A tyrosine on one of the target's strands offers a binder two things: an aromatic ring to lie against and a hydroxyl group for hydrogen bonding. It belongs to a GspE N-terminal domain-containing protein of the type II secretion system, from an unclassified Planctomycetota bacterium. The binder is a helical minibinder of 92 residues. All structures and changes in binding described here come from computation, not experiment.

Target sequence: MANIQRMTPKRLGEIFTHSGLITNEQLEEALADQKKTGKHLGELLVERGYVTERDVAEAIATQFSLPYLSPAQYFSPGEVAKSVPVEVMRTHHLVPIDKLGKILMVVIAGPVDSEVLEQIEADTKTTLQIYVGTISDVNEAIDKLSETARRQKDKTSSE

Starting binder sequence: SLSEEEEAELEKELRELLKELAELEAEVLKQDAKIEKAEEEEAKIPKSPEGRAYYAAQRQRIAELGRELNELNNQIHEVLMRIREVYRRMAQ

Computed backbone of the complex, before any changes:
């Protein structure tokens, strides 16, 4: 989709400092935590209380001109359970919510490199339509897809 | 199950929606290019007193272009929801 072209590997920290949501000192502390833990920067900033989850989602949506969408309201887990590997979802904080022919609707909770998005399109043979959601909502949807895929596998195995 | 007439009408509606989607996607590409060019020009503005007013004007222009892109994305979402409903009806 057209909005993928602006999904460059811009650092989330620059988005927050340029918007005034955090100070450079707060960013440096969170980056040090990220180096030690491997967690997503947005999660660490929220855990430290520097920003809310809504602040993170709004900053990303504003920076990339992306629409907001809560996964819970539009989620079709059975339709998308095997479209993207769960490991890719967790690594890139991204969750598919519905598939409409060749269009895959996905919600992100952090910036995703355009090369990653292009690879997902190639692997699924789809075109992505991208929305922004909160960290908690995206994590909840990923957990639900992981559970749905496991239940489908268990059901097939017990035959 | 759908009659032959109902299937043909749904297929026609789907084709019209997919055409509308493609037109909106083309407009998004044009708008994206405008924003990218404006951001490149902003990056070249000197951080001097002379540049300050020009920087503010360019920030306003980028914000307006971004709001227009948001509206296009909202229209795309609306078209996708109409496509979703057509697929749901075709599956009956």
């Amino acid at each position: 989709m057209a909005n993928i072209q602006r999904m460059t590997p811009k650092r989330l920290g620059e988005i927050f400092t340029h918007s005034g949501l955090i100070t450079n000192e707060q960013l440096e502390e969170a980056l040090a935590d990220q180096k030690k833990t491997g967690k997503h920067l947005g999660e660490l900033l929220v855990e430290r209380g520097y920003v809310t989850e809504r602040d993170v989602a709004e900053a990303i949506a504003t920076q990339f001109s992306l629409p907001y969408l809560s996964p819970a309201q539009y989620f079709s887990p059975g339709e998308v359970a095997k479209s993207v590997p769960v490991e890719v979802m967790r690594t890139h904080h991204l969750v598919p919510i519905d598939k409409l022919g060749k269009i895959l609707m996905v919600v992100i909770a952090g910036p995703v490199d355009s090369e990653v998005l292009e690879q997902i399109e190639a692997d699924t043979k789809t075109t992505l339509q991208i929305y922004v959601g909160t960290i908690s909502d995206v994590n909840e949807a990923i957990d639900k897809l992981s559970e749905t895929a496991r239940r489908q596998k268990d059901k097939t195995s017990s035959e | 199950s759908l009659s032959e007439e109902e299937e043909a009408e749904l297929e026609k509606e789907l084709r019209e929606l997919l055409k509308e989607l493609a037109e909106l996607e083309a407009e998004v590409l044009k708008q994206d290019a405008k924003i990218e060019k404006a951001e490149e020009e902003e990056a070249k503005i000197p951080k001097s007193p002379e540049g300050r007013a020009y920087y503010a004007a360019q920030r306003q222009r980028i914000a307006e272009l971004g709001r227009e892109l948001n509206e296009l994305n909202n229209q795309i979402h609306e078209v996708l929801m109409r496509i979703r409903e057509v697929y749901r009806r075709m599956a009956q």

That tyrosine is Tyr131, and it hydrogen bonds to the binder's His77. Farther along the binder's second helix, Leu80, Met81, Arg84 and Tyr87 cover a largely hydrophobic target surface that includes Tyr74, Leu100, Ile103 and Met105. The binder's first helix runs past the target's N-terminal residues. Every edit is made to the binder, and the starting design serves as the current lead until another improves on it.

Asn73His/Tyr87Thr underperforms in silico. Both positions lie in the second helix. Asn73 hydrogen bonds to the backbone of the target's Ser65, whereas histidine keeps only the packing against neighboring Pro67. Tyr87 rests on the target's Leu100 and Gly101, a contact that the shorter threonine does not maintain. Either loss could explain the result.

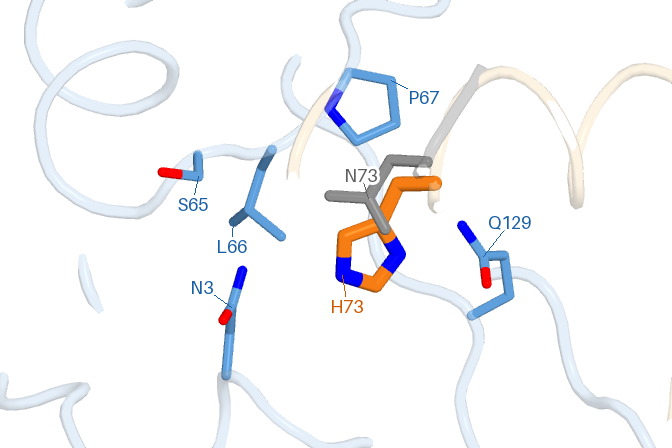
Asn73His near the target's Ser65 and Pro67, with the old side chain in gray, the new one in orange and target residues in blue. Dashes in these pictures mark polar contacts in a single prediction; some don't hold up in repeat predictions, and the text doesn't count them.

Arg84Phe brings a large predicted loss. In the current lead, this arginine forms a salt bridge with the target's Asp98, hydrogen bonds to Ser76 and the Tyr74 backbone, and lies against Leu100. The variant cannot be placed reliably on the target, plausibly because a phenyl ring replaces none of the polar interactions.

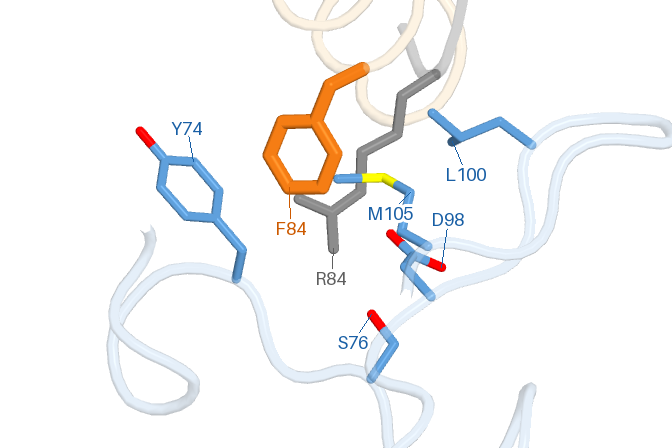
Arg84Phe with the target's Tyr74, Ser76, Asp98 and Leu100.

With Ile35Asn/Leu80Phe, predicted affinity is much lower, and no dependable binding arrangement emerges. Ile35, in the first helix, originally touches the target's Arg6, while Leu80 sits among the target's Leu100, Ile103 and Gln129. A rigid ring may crowd that space, although the polar replacement at 35 could also contribute.

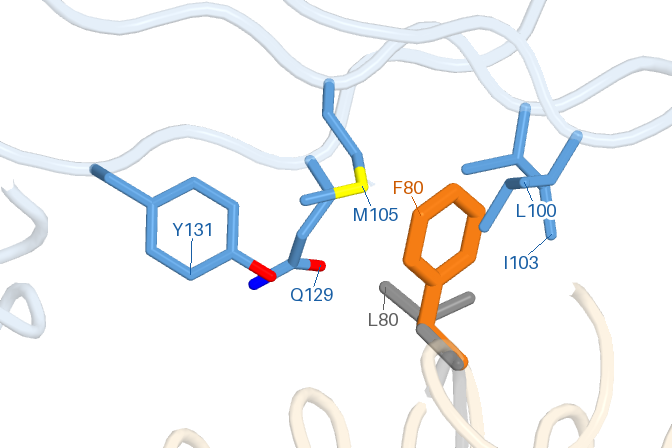
Leu80Phe overlaid on the earlier design's pose, among the target's Leu100, Ile103, Met105 and Gln129.

Arg84Val underperforms by a wide margin in silico, leaving the binder's position uncertain. Valine is short and uncharged, so it cannot reproduce arginine's bridge to the target's Asp98. Since small and large hydrophobic replacements both fare badly, the missing charge and hydrogen bonds are a likelier cause than bulk alone.

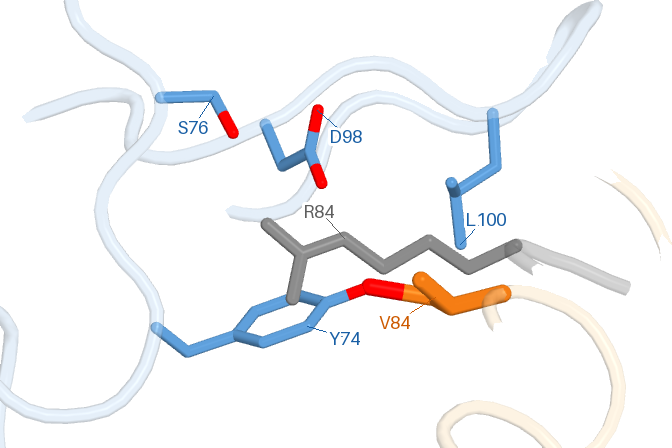
Arg84Val beside the target's Tyr74, Ser76, Asp98 and Leu100.

For Glu25Gln/Tyr87Phe, the predicted loss is large. Glu25, in the first helix, starts against the target's Met1, and Tyr87 against Leu100 and Gly101. The edits remove only a charge and a hydroxyl group, yet the modelled complex becomes unreliable. The original contacts do not explain so strong an effect.

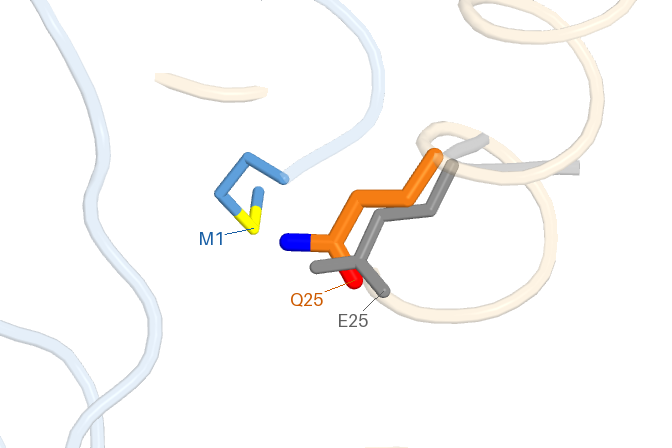
Glu25Gln superimposed on the earlier design's pose, next to the target's Met1.

Glu25Gln/Leu80Lys has far lower predicted affinity and no convincing fit to the target. Lysine would bring a charge against the target's Leu100 and Ile103, where shedding its surrounding water should be costly. However, Glu25Gln appears in the previous design too, so position 80 cannot take the blame alone.

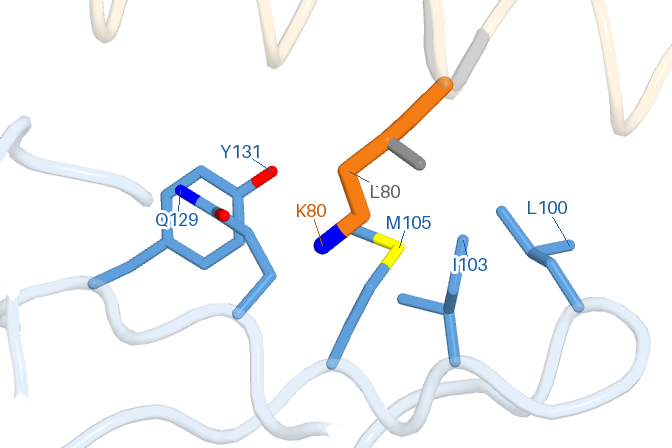
Leu80Lys laid onto the earlier design's pose, facing the target's Leu100, Ile103 and Gln129.

Ile76Asn yields a large predicted gain. This second-helix isoleucine only grazes the target's Gln129, while asparagine hydrogen bonds to it. Pairing two amides probably suits this polar spot better than offering it a hydrocarbon. Elsewhere, the binder's Leu29 gains contact with the target's Gln5, and Leu80 with Met105. This design becomes the current lead.

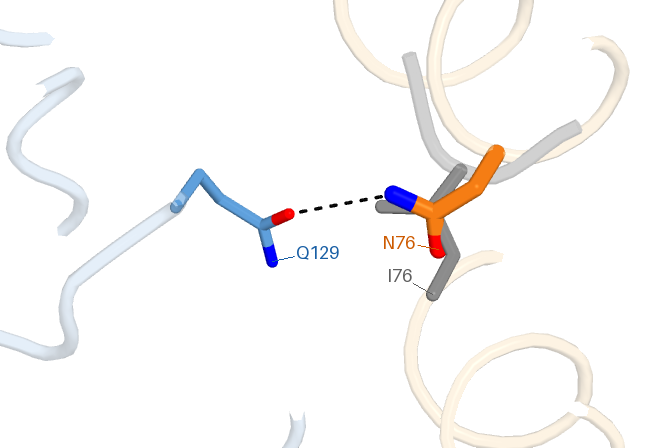
Ile76Asn alongside the target's Gln129.

Leu29Ser leaves predicted affinity about the same. Leucine in this first-helix position touches the target's Gln5, and the small serine finds no lasting partner. That packing therefore seems to contribute little. The current lead keeps its leucine.

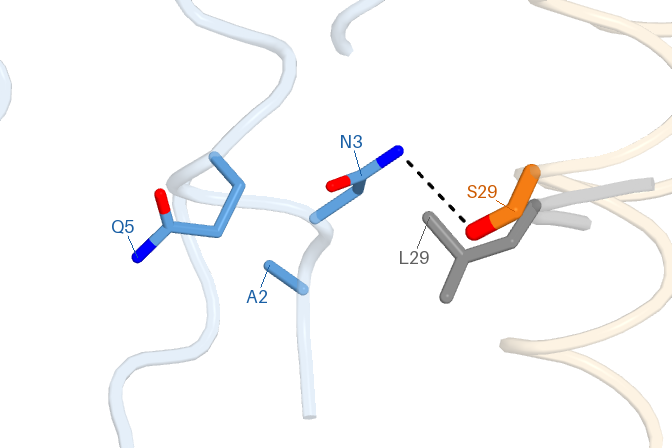
Leu29Ser near the target's Ala2, Asn3 and Gln5.

Met81Phe/Arg88Thr greatly underperforms in silico, with no trustworthy placement of the binder. Flexible Met81 fits against the target's Tyr74 and Met105, where a stiff ring may be harder to accommodate. Arg88, later in the same helix, has no persistent target contact. That makes position 81 the more natural suspect, though the two edits are not separated.

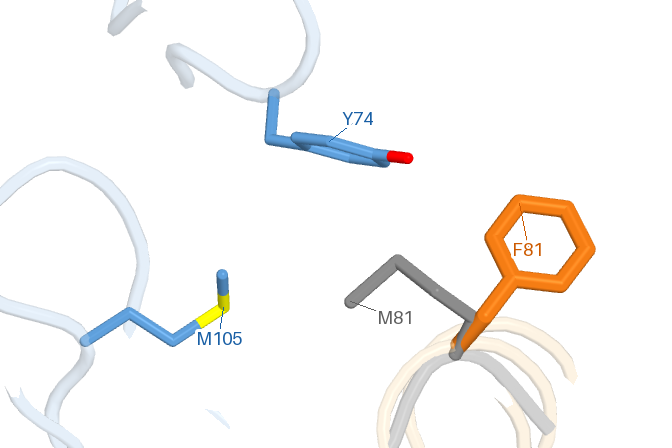
Met81Phe overlaid on the earlier design's pose, with the target's Tyr74 and Met105.

Predicted affinity falls sharply with Leu29Met/Arg84Glu, and the binding arrangement is unresolved. Position 29, beside the target's Gln5, has already tolerated serine. Glutamate at 84, by contrast, would replace the salt bridge to the target's Asp98 with two facing negative charges. This is the likelier cause, consistent with the other replacements of Arg84.

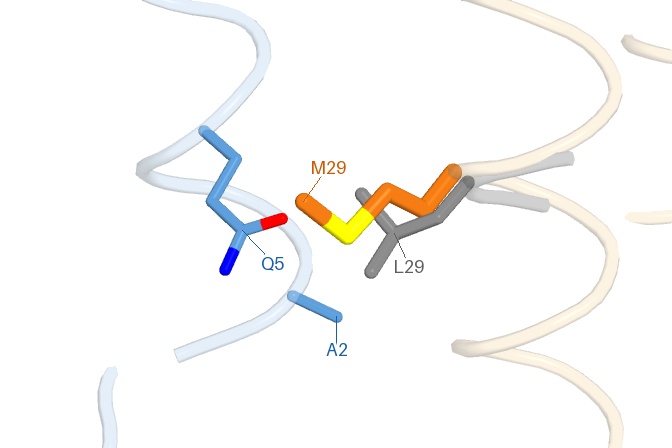
Leu29Met superimposed on the earlier design's pose, near the target's Ala2 and Gln5.

Tyr87Asn/Arg88Leu produces a large predicted loss and no reliable complex. Asparagine lacks the broad ring that covers the target's Leu100 and Gly101, while Arg88 has no steady contact to lose. All three designs that replace Tyr87 underperform, which suggests that it matters, but each also carries a second edit.

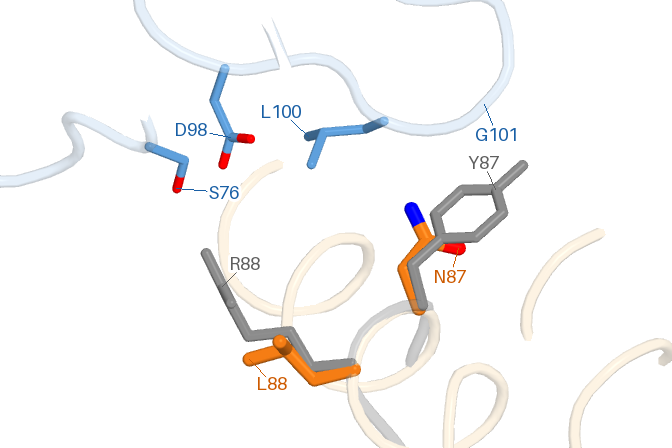
Tyr87Asn/Arg88Leu laid onto the earlier design's pose, with the target's Ser76, Asp98, Leu100 and Gly101.

Val28Tyr lowers predicted affinity. Valine, in the first helix, merely brushes the target's Arg6. Tyrosine lies against the target's Asn3 and Arg6 and hydrogen bonds to both Arg6 and the Ser65 backbone. These additions do not account for the decline, and they show that more contacts need not make a better design.

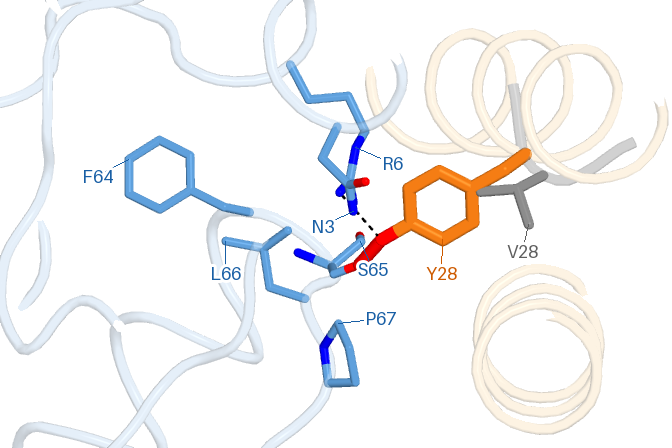
Val28Tyr among the target's Asn3, Arg6 and Ser65.

Leu69Ile/His77Phe outperforms the current lead in silico. Binder position 69 touches the target's Ser65 with either side chain. At 77, histidine packs against and hydrogen bonds to the target's Tyr74 and Tyr131. Phenylalanine gives up those bonds but retains the packing and also reaches the target's own Leu69. Some contacts disappear elsewhere, including the bond from the binder's Asn76 to the target's Gln129. Both edits join Ile76Asn in the current lead.

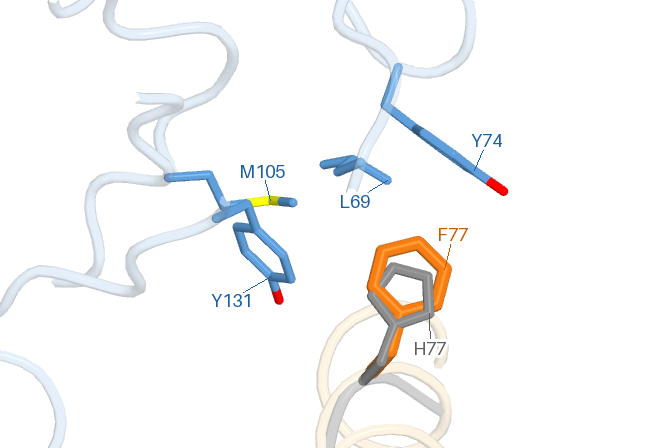
His77Phe with the target's Leu69, Tyr74, Met105 and Tyr131.

Phe77His, which reverses one of those edits, gives a large predicted loss. Histidine recovers a hydrogen bond to the target's Tyr131 and still touches both tyrosines, but loses the target's Leu69. Because the binder's Ile69 stays in place, this comparison isolates the value of phenylalanine. The pocket apparently rewards a nonpolar ring more than a hydrogen bond.

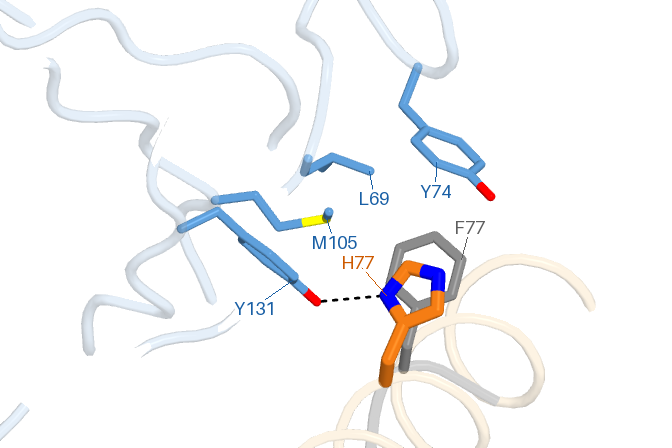
Phe77His facing the target's Leu69, Tyr74, Met105 and Tyr131.

With Leu21Tyr/Glu25Asn, predicted affinity is essentially unchanged. In the first helix, Leu21 only skims the target's Ile103 and Gln129, whereas tyrosine packs against both and hydrogen bonds to Gln129. Meanwhile, asparagine gives up the hydrogen bond that Glu25 makes to Gln129 in the current lead, along with its contact to the target's Ala2. These changes may offset each other, and neither edit is kept.

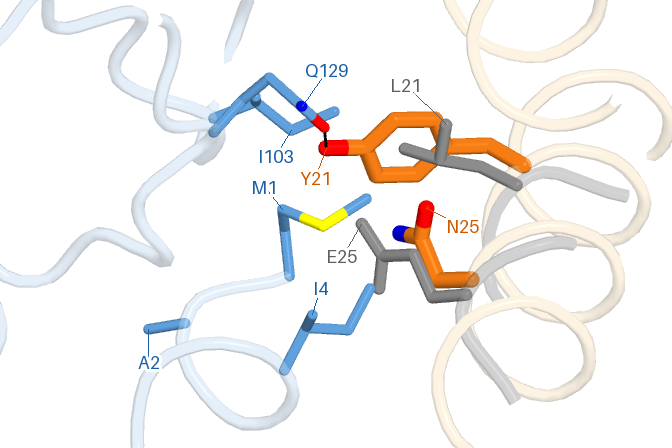
Leu21Tyr/Glu25Asn near the target's Ala2, Ile103 and Gln129.

The best design overall is Leu69Ile/Ile76Asn/His77Phe. It far outperforms the starting binder in silico, and its interface is modelled with confidence.

Its sequence: SLSEEEEAELEKELRELLKELAELEAEVLKQDAKIEKAEEEEAKIPKSPEGRAYYAAQRQRIAELGREINELNNQNFEVLMRIREVYRRMAQ

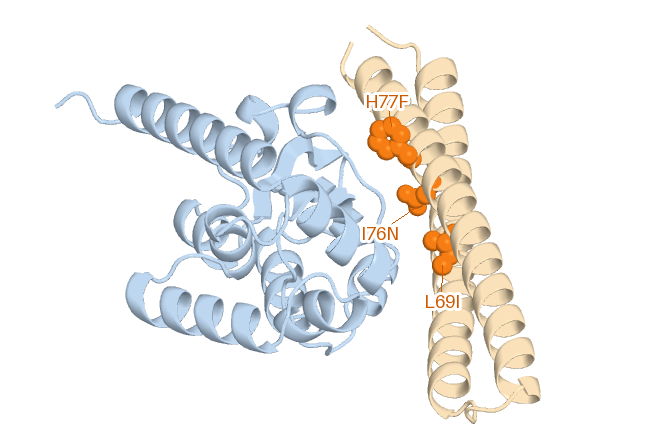
The whole final complex, with the target in pale blue, the binder in pale orange and side chains that differ from the start as orange spheres.

The predictions favor a binder whose second helix carries the interface. Position 77 prefers phenylalanine to histidine against the target's Leu69, Tyr74 and Tyr131. Position 76 does better with asparagine than isoleucine, although its bond to the target's Gln129 does not persist. Position 84 favors arginine near the target's Asp98 and Leu100, even though the final model retains only the Leu100 contact.

On the less certain evidence of paired edits, the predictions also favor keeping the binder's Leu80, Met81 and Tyr87 over the hydrophobic patch, and Asn73 for its bond to the target's Ser65 backbone. The first helix is more forgiving at position 29. The choices to avoid are hydrophobic or acidic replacements at 84, tyrosine at 28 and, more tentatively, rings at 80 or 81, a charge at 80 and glutamine at 25.